# Editing a minibinder against a DNA mismatch repair protein

The target is a DNA mismatch repair protein from Cryobacterium.

Target sequence: MTTLIAPIARIRGREFIPVRERLWRVVDPLGAVIGYLECHAGIDGERYSARRIVFAMRTRDLGVFCRIEDAIDCFR

Starting binder: QQQEEEEEEQEEEDNRLMMILYFQQNMLQAALRRVRARGGGGGAAAALAAMLQRQMNMLDELFMETAEARERRRRRRRRRQ

Modelled complex:
């Protein structure tokens, strides 16, 4: 499985750092960890979930998307 | 009633754990950035960066596992109601 994102990718001011296959840590320009991007295999192909850390104690699901670009845009 | 109080205590403990993990993640990410900013192809710097990366990956996994387990418990409670 080839990932769409190289080992460390900067997109729209965010860094997407590989944690493992199909999981990336999202870091803002100030260096804070703001969320996670995950790729899931589904019946209709790959799905991408985006989760944002909202106030250090919780994560919030921002949605599940068919296209990685849409999931990435949730972090801008 | 007693079960509800125990679930609240577990939720508060989950919140504290998640906060601790979040703080550790940010501290290690900052350390990793400093090591990378120093640059260089030196073996010692590359080894340190690799160790920090592995530690960050383990914390990411624990953070995600904790968050998912917490979500599963919340879903089970809702189904019981």
């Amino acid at each position: 499985m080839t990932t769409l994102i190289a080992p460390i990718a900067r997109i729209r001011g965010r860094e997407f750092i590989p944690v493992r296959e199909r999981l990336w840590r999202v870091v803002d320009p100030l260096g804070a960890v703001i969320g996670y991007l995950e790729c899931h295999a589904g019946i209709d192909g790959e799905r991408y979930s985006a989760r944002r850390i909202v106030f250090a104690m919780r994560t919030r699901d921002l949605g599940v998307f068919c296209r990685i670009e849409d999931a990435i845009d949730c972090f801008r | 009633q007693q079960q509800e109080e125990e679930e609240e205590e577990q939720e508060e403990e989950d919140n504290r754990l998640m906060m601790i993990l979040y703080f550790q993640q940010n501290m290690l990410q900052a350390a990793l950035r400093r090591v990378r900013a120093r640059g260089g192809g030196g073996g010692a710097a590359a080894a340190l960066a690799a160790m920090l990366q592995r530690q960050m990956n383990m914390l990411d996994e624990l953070f995600m596992e904790t968050a998912e387990a917490r979500e599963r418990r919340r879903r089970r409670r809702r189904r019981r109601q």

Every structure and binding outcome here is a computed prediction, untested by experiment.

## Trial 1: Q to L at position 29

Q: On the binder's first helix, Q29 hydrogen-bonds to target R25 and rests against V27. Can L replace it?

A: Predicted binding is weaker, so the starting design remains the baseline. The model cannot place the variant reliably, but losing a polar side chain beside R25 may be the cost.

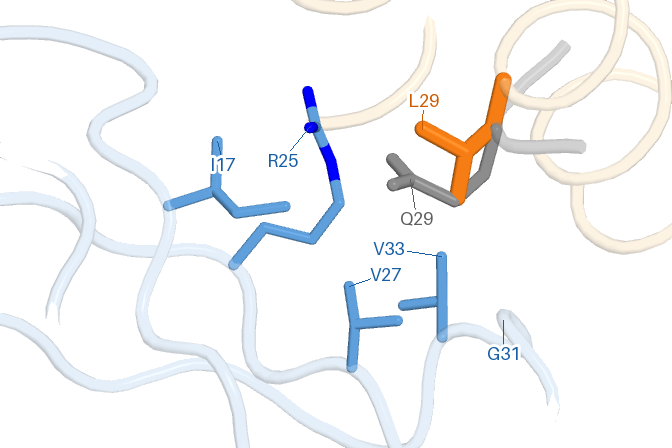
Q to L at position 29 near target R25 and V27, with the old side chain gray, the new orange and target residues blue. Dashes in these pictures mark polar contacts in a single prediction; only those that persist from model to model count as bonds in the text.

## Trial 2: N to W at position 57

Q: On the second helix, N57 touches target V19 and hydrogen-bonds to its backbone and to R25. What does W do here?

A: It is expected to reduce affinity and is dropped. No dependable pose emerges; the large ring may simply lack room.

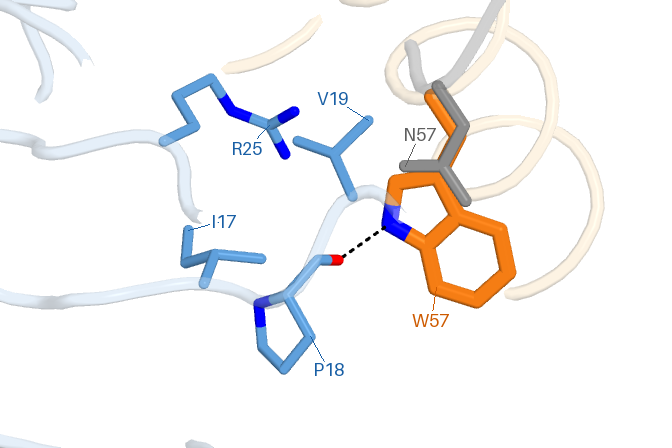
N to W at position 57, beside target V19 and R25.

## Trial 3: Q to N at position 29

Q: What if Q29, contacting target R25 and V27, shortens to N?

A: Predicted affinity is about the same, and Q stays. N29 hydrogen-bonds to the target's G31 backbone, while binder R33 loses its salt bridge to target E15. Unlike L, an amide can still hydrogen-bond, which may explain the tolerance.

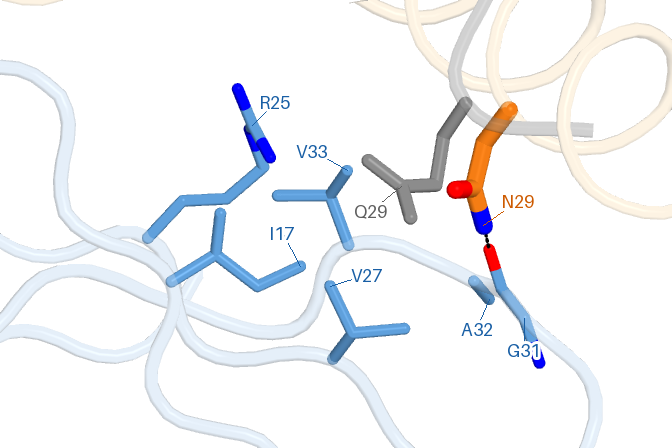
Q to N at position 29, near target R25, V27 and G31.

## Trial 4: R to H at position 33, D to K at 60, F to G at 63, R to M at 70

Q: Binder R33 and D60 form salt bridges with target E15 and R25. Binder F63 lies against target Y36, I53 and T59, and R70 hydrogen-bonds to the target's M57 backbone. How do H33, K60, G63 and M70 fare together?

A: The variant is less likely to bind, by the model, and is discarded. Its placement is uncertain. Putting positive K near R25 and removing the F ring are plausible causes, though neither is isolated.

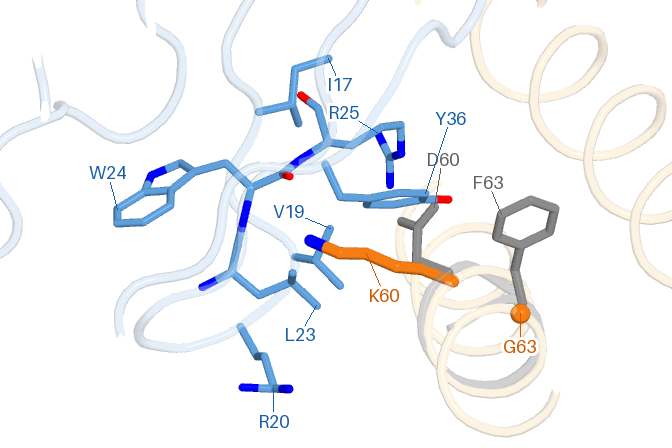
D to K at position 60 and F to G at 63, overlaid on the earlier pose near target R25 and Y36.

## Trial 5: M to L at position 64

Q: M64, on the second helix, leans on target Y36. What happens with L?

A: The modelled interface improves, making this the baseline. L64 touches target L23 as well as Y36, so its branched shape probably fits this hydrophobic patch better.

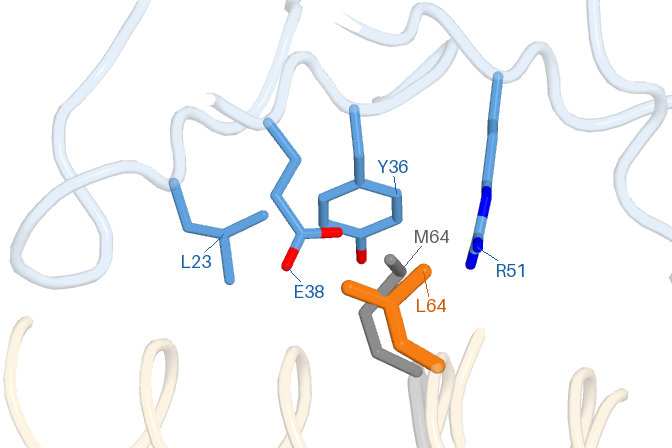
M to L at position 64, beside target L23 and Y36.

## Trial 6: R to S at position 74

Q: Binder R74 sits near another positive charge, target R58. Does neutral S make a difference?

A: Predicted binding holds level, so R remains. S74 has no steady contact, while binder A67 now meets target T59. Any repulsion was probably mild.

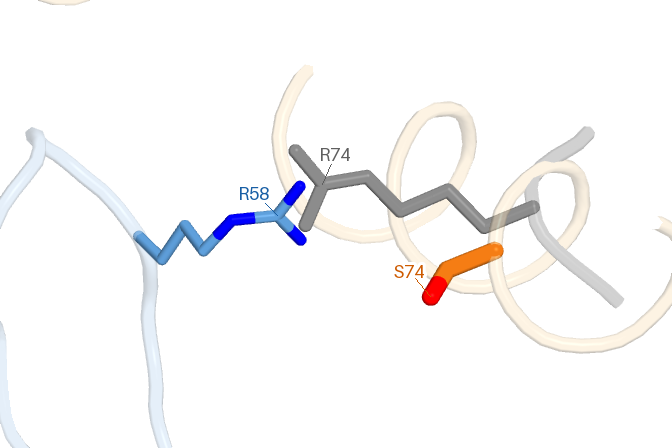
R to S at position 74, near target R58.

## Trial 7: M to Q at position 56

Q: The second helix's M56 lies against target R25. How does polar Q compare?

A: Predicted affinity hardly moves, and M stays. Q56 also rests on R25, suggesting that either chain can supply this contact.

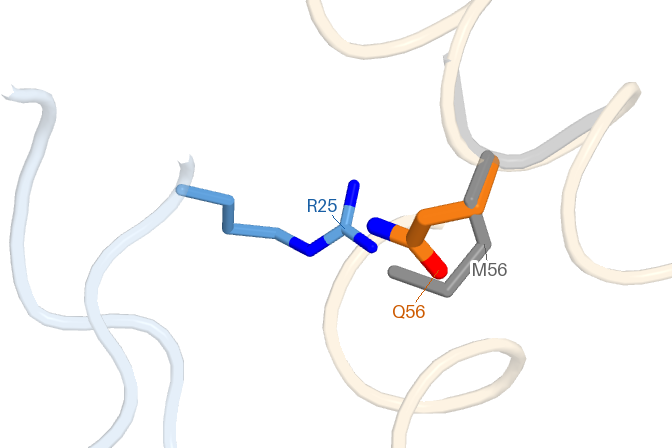
M to Q at position 56, beside target R25.

## Trial 8: N to G at position 57

Q: Binder N57 hydrogen-bonds to target V19 and R25. What if G removes the side chain?

A: The modelled interface is about as good, and the baseline stands. G57 only grazes those residues. The hydrogen bonds seem dispensable, which points to bulk as the trouble with W.

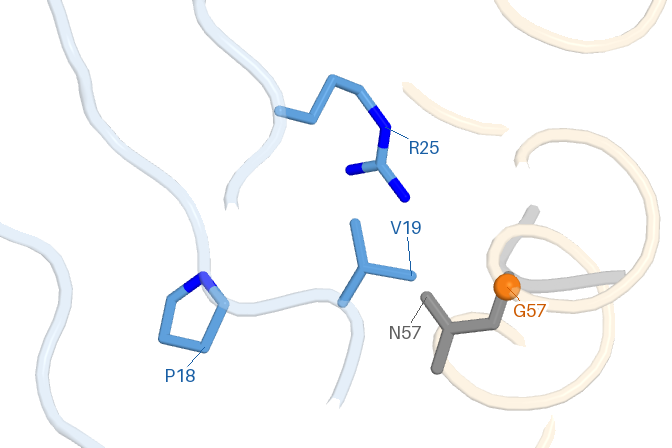
N to G at position 57, near target V19 and R25.

## Trial 9: N to F at position 15

Q: N15, on the first helix, just brushes target M57. What comes of an aromatic F?

A: Predicted affinity is higher, and F15 joins the baseline. It settles against target A56 and M57, likely covering nonpolar surface that N left exposed.

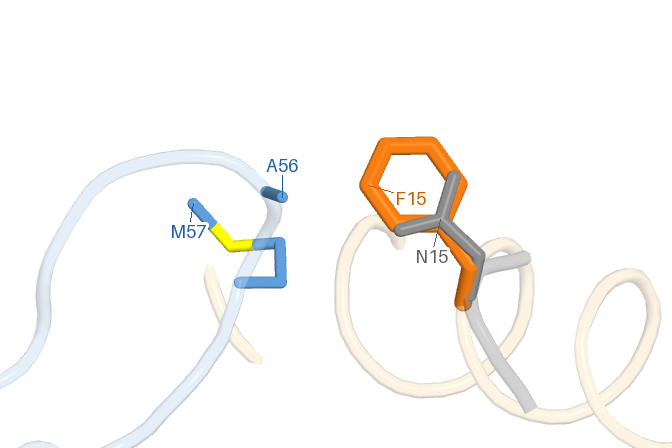
N to F at position 15, beside target A56 and M57.

## Trial 10: I to S at position 20

Q: The first helix's I20 has no lasting target contact. Does S matter?

A: Predicted binding is essentially unchanged, so I20 stays. S20 also finds no partner, and a new salt bridge between binder E11 and target R58 brings no evident gain.

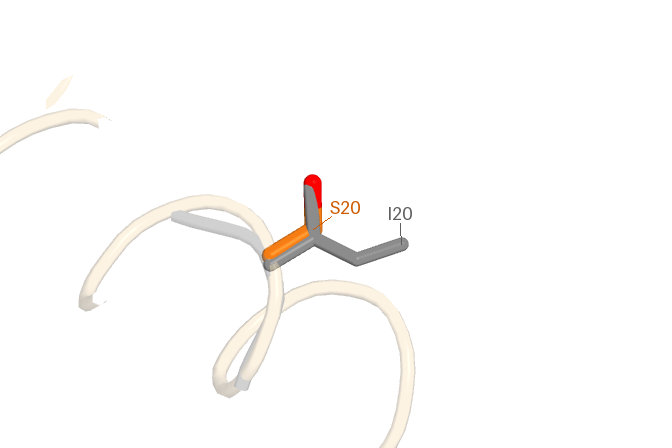
I to S at position 20, with no target residue nearby.

## Trial 11: Q to M at position 25

Q: Binder Q25, on the first helix, hydrogen-bonds to target Y36. How does nonpolar M fare?

A: The edit is expected to enhance affinity and is carried forward. M25 meets target V33, while binder Y22 gains contact with V33 and a hydrogen bond to its backbone. A closer fit to this loop may outweigh the lost bond.

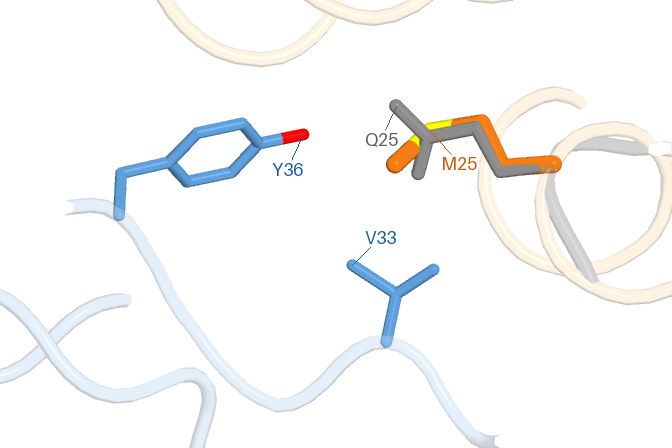
Q to M at position 25, near target V33 and Y36.

## Trial 12: R to A at position 76

Q: R76, late in the second helix, makes no steady target contact. What about A?

A: Predicted affinity is similar, and the baseline is retained. Binder R74 now touches target R58, but A76 stays off the interface, probably explaining the indifference.

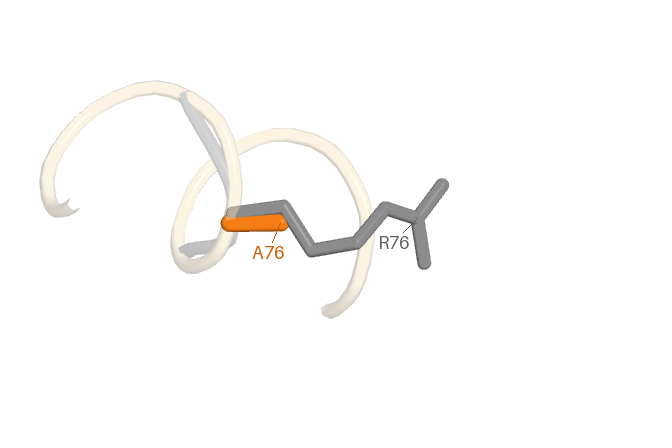
R to A at position 76, with no target residue in range.

## Trial 13: M to V at position 18, Y to L at 22, D to Q at 60, R to I at 70

Q: Binder M18, Y22 and R70 all contact target M57, with Y22 also reaching V33 and I53. Binder D60 engages target V19, R25 and Y36. What follows from V18, L22, Q60 and I70?

A: Predicted binding is far weaker, and the edits are rejected. No reliable pose is found. Shrinking side chains around M57 while removing the charge facing R25 could undermine both areas, but the effects cannot be separated.

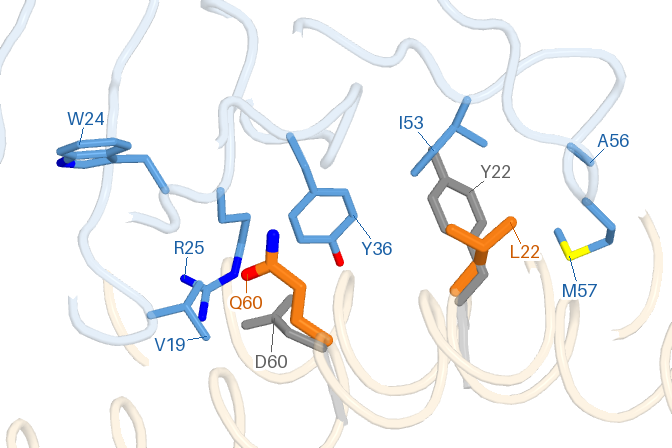
Y to L at position 22 and D to Q at 60, overlaid on the earlier pose near target R25, Y36 and M57.

## Trial 14: R to H at position 33, R to V at 36, M to I at 56, D to V at 60

Q: Binder R33 pairs with target E15, R36 touches target I8, M56 touches target R25, and D60 bonds to target R25 and Y36. How do H33, V36, I56 and V60 compare?

A: The modelled interface deteriorates, so the baseline holds. H33 has no steady partner, V36 skims target I5, I56 still meets R25, and V60 keeps only target V19. New packing elsewhere apparently cannot offset the lost salt bridges and hydrogen bonds, though no single edit can be blamed.

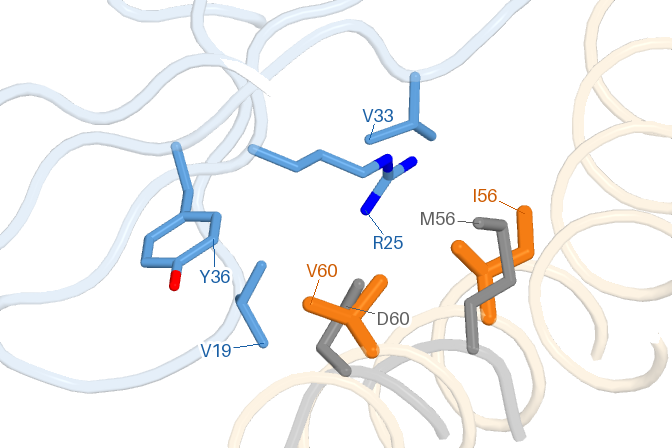
D to V at position 60 and M to I at 56, near target V19, R25 and Y36.

## Trial 15: Y to W at position 22, R to A at 38, M to L at 56, N to P at 57

Q: Binder Y22 contacts target V33, I53 and M57, while R38 has no stable partner. Binder M56 and N57 meet target R25, with N57 also bonding to V19. What do W22, A38, L56 and P57 bring?

A: This design is more likely to bind, by the model, and becomes the baseline. W22 keeps the V33 backbone bond and M57 contact, L56 rests on R25, P57 grazes V19 and R25, and A38 remains unengaged.

Binder N26, Q29 and A67 gain contacts with target A32, G31 and T59, respectively, while binder M25, Q29 and Q53 lose theirs with target V33, V27 and P18. The helices may sit more favorably, but no edit can be credited alone.

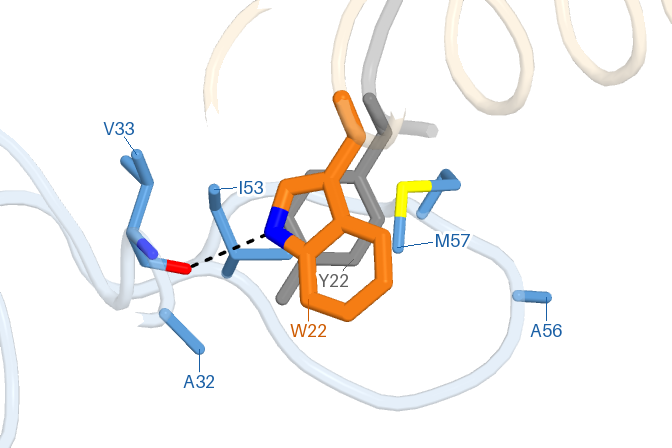
Y to W at position 22, near target V33, I53 and M57.

## Trial 16: Q to R at position 24

Q: Q24, on the first helix, lacks a steady target contact. Does positive R change anything?

A: Predicted affinity stays much the same, and Q is kept. R24 is likewise unengaged, presumably too distant to matter.

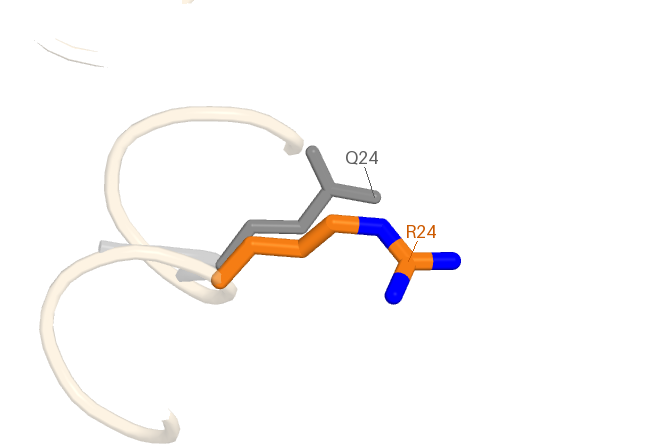
Q to R at position 24, with no target residue close by.

## What this target wants from a binder

The best design comes from trial 15, with predicted binding far stronger than at the start. It carries F15, W22, M25, A38, L56, P57 and L64.

Final binder: QQQEEEEEEQEEEDFRLMMILWFQMNMLQAALRRVRAAGGGGGAAAALAAMLQRQLPMLDELFLETAEARERRRRRRRRRQ

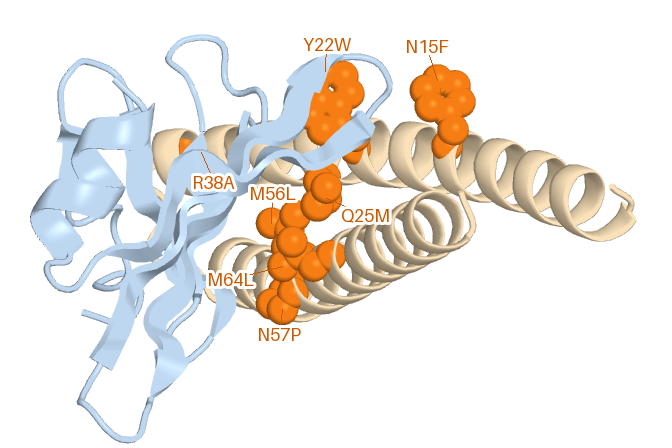
The final complex, with the target pale blue, the binder pale orange and changed side chains as orange spheres.

The predictions favor large nonpolar side chains around target M57, supplied by binder F15, M18, M19 and W22. On the target's strands, they favor binder F63 against Y36 and I53, and binder L64 against L23 and Y36. F15, M25 and L64 each help as single edits, although M25 later loses its direct contact.

Polar contacts complete the modelled interface. Binder D60, E61 and E68 pair with target R25, R20 and R51, and binder R33 with target E15. The binder's N26 and Q29 amides bond to the backbone of the target's G31–V33 loop.

The predictions argue against L at position 29 and bulky W at 57. They also suggest keeping D60, since every variant replacing it fares worse, though always alongside other edits. Position 56 tolerates some variety, and the edits tried at 20, 24, 74 and 76 make little difference.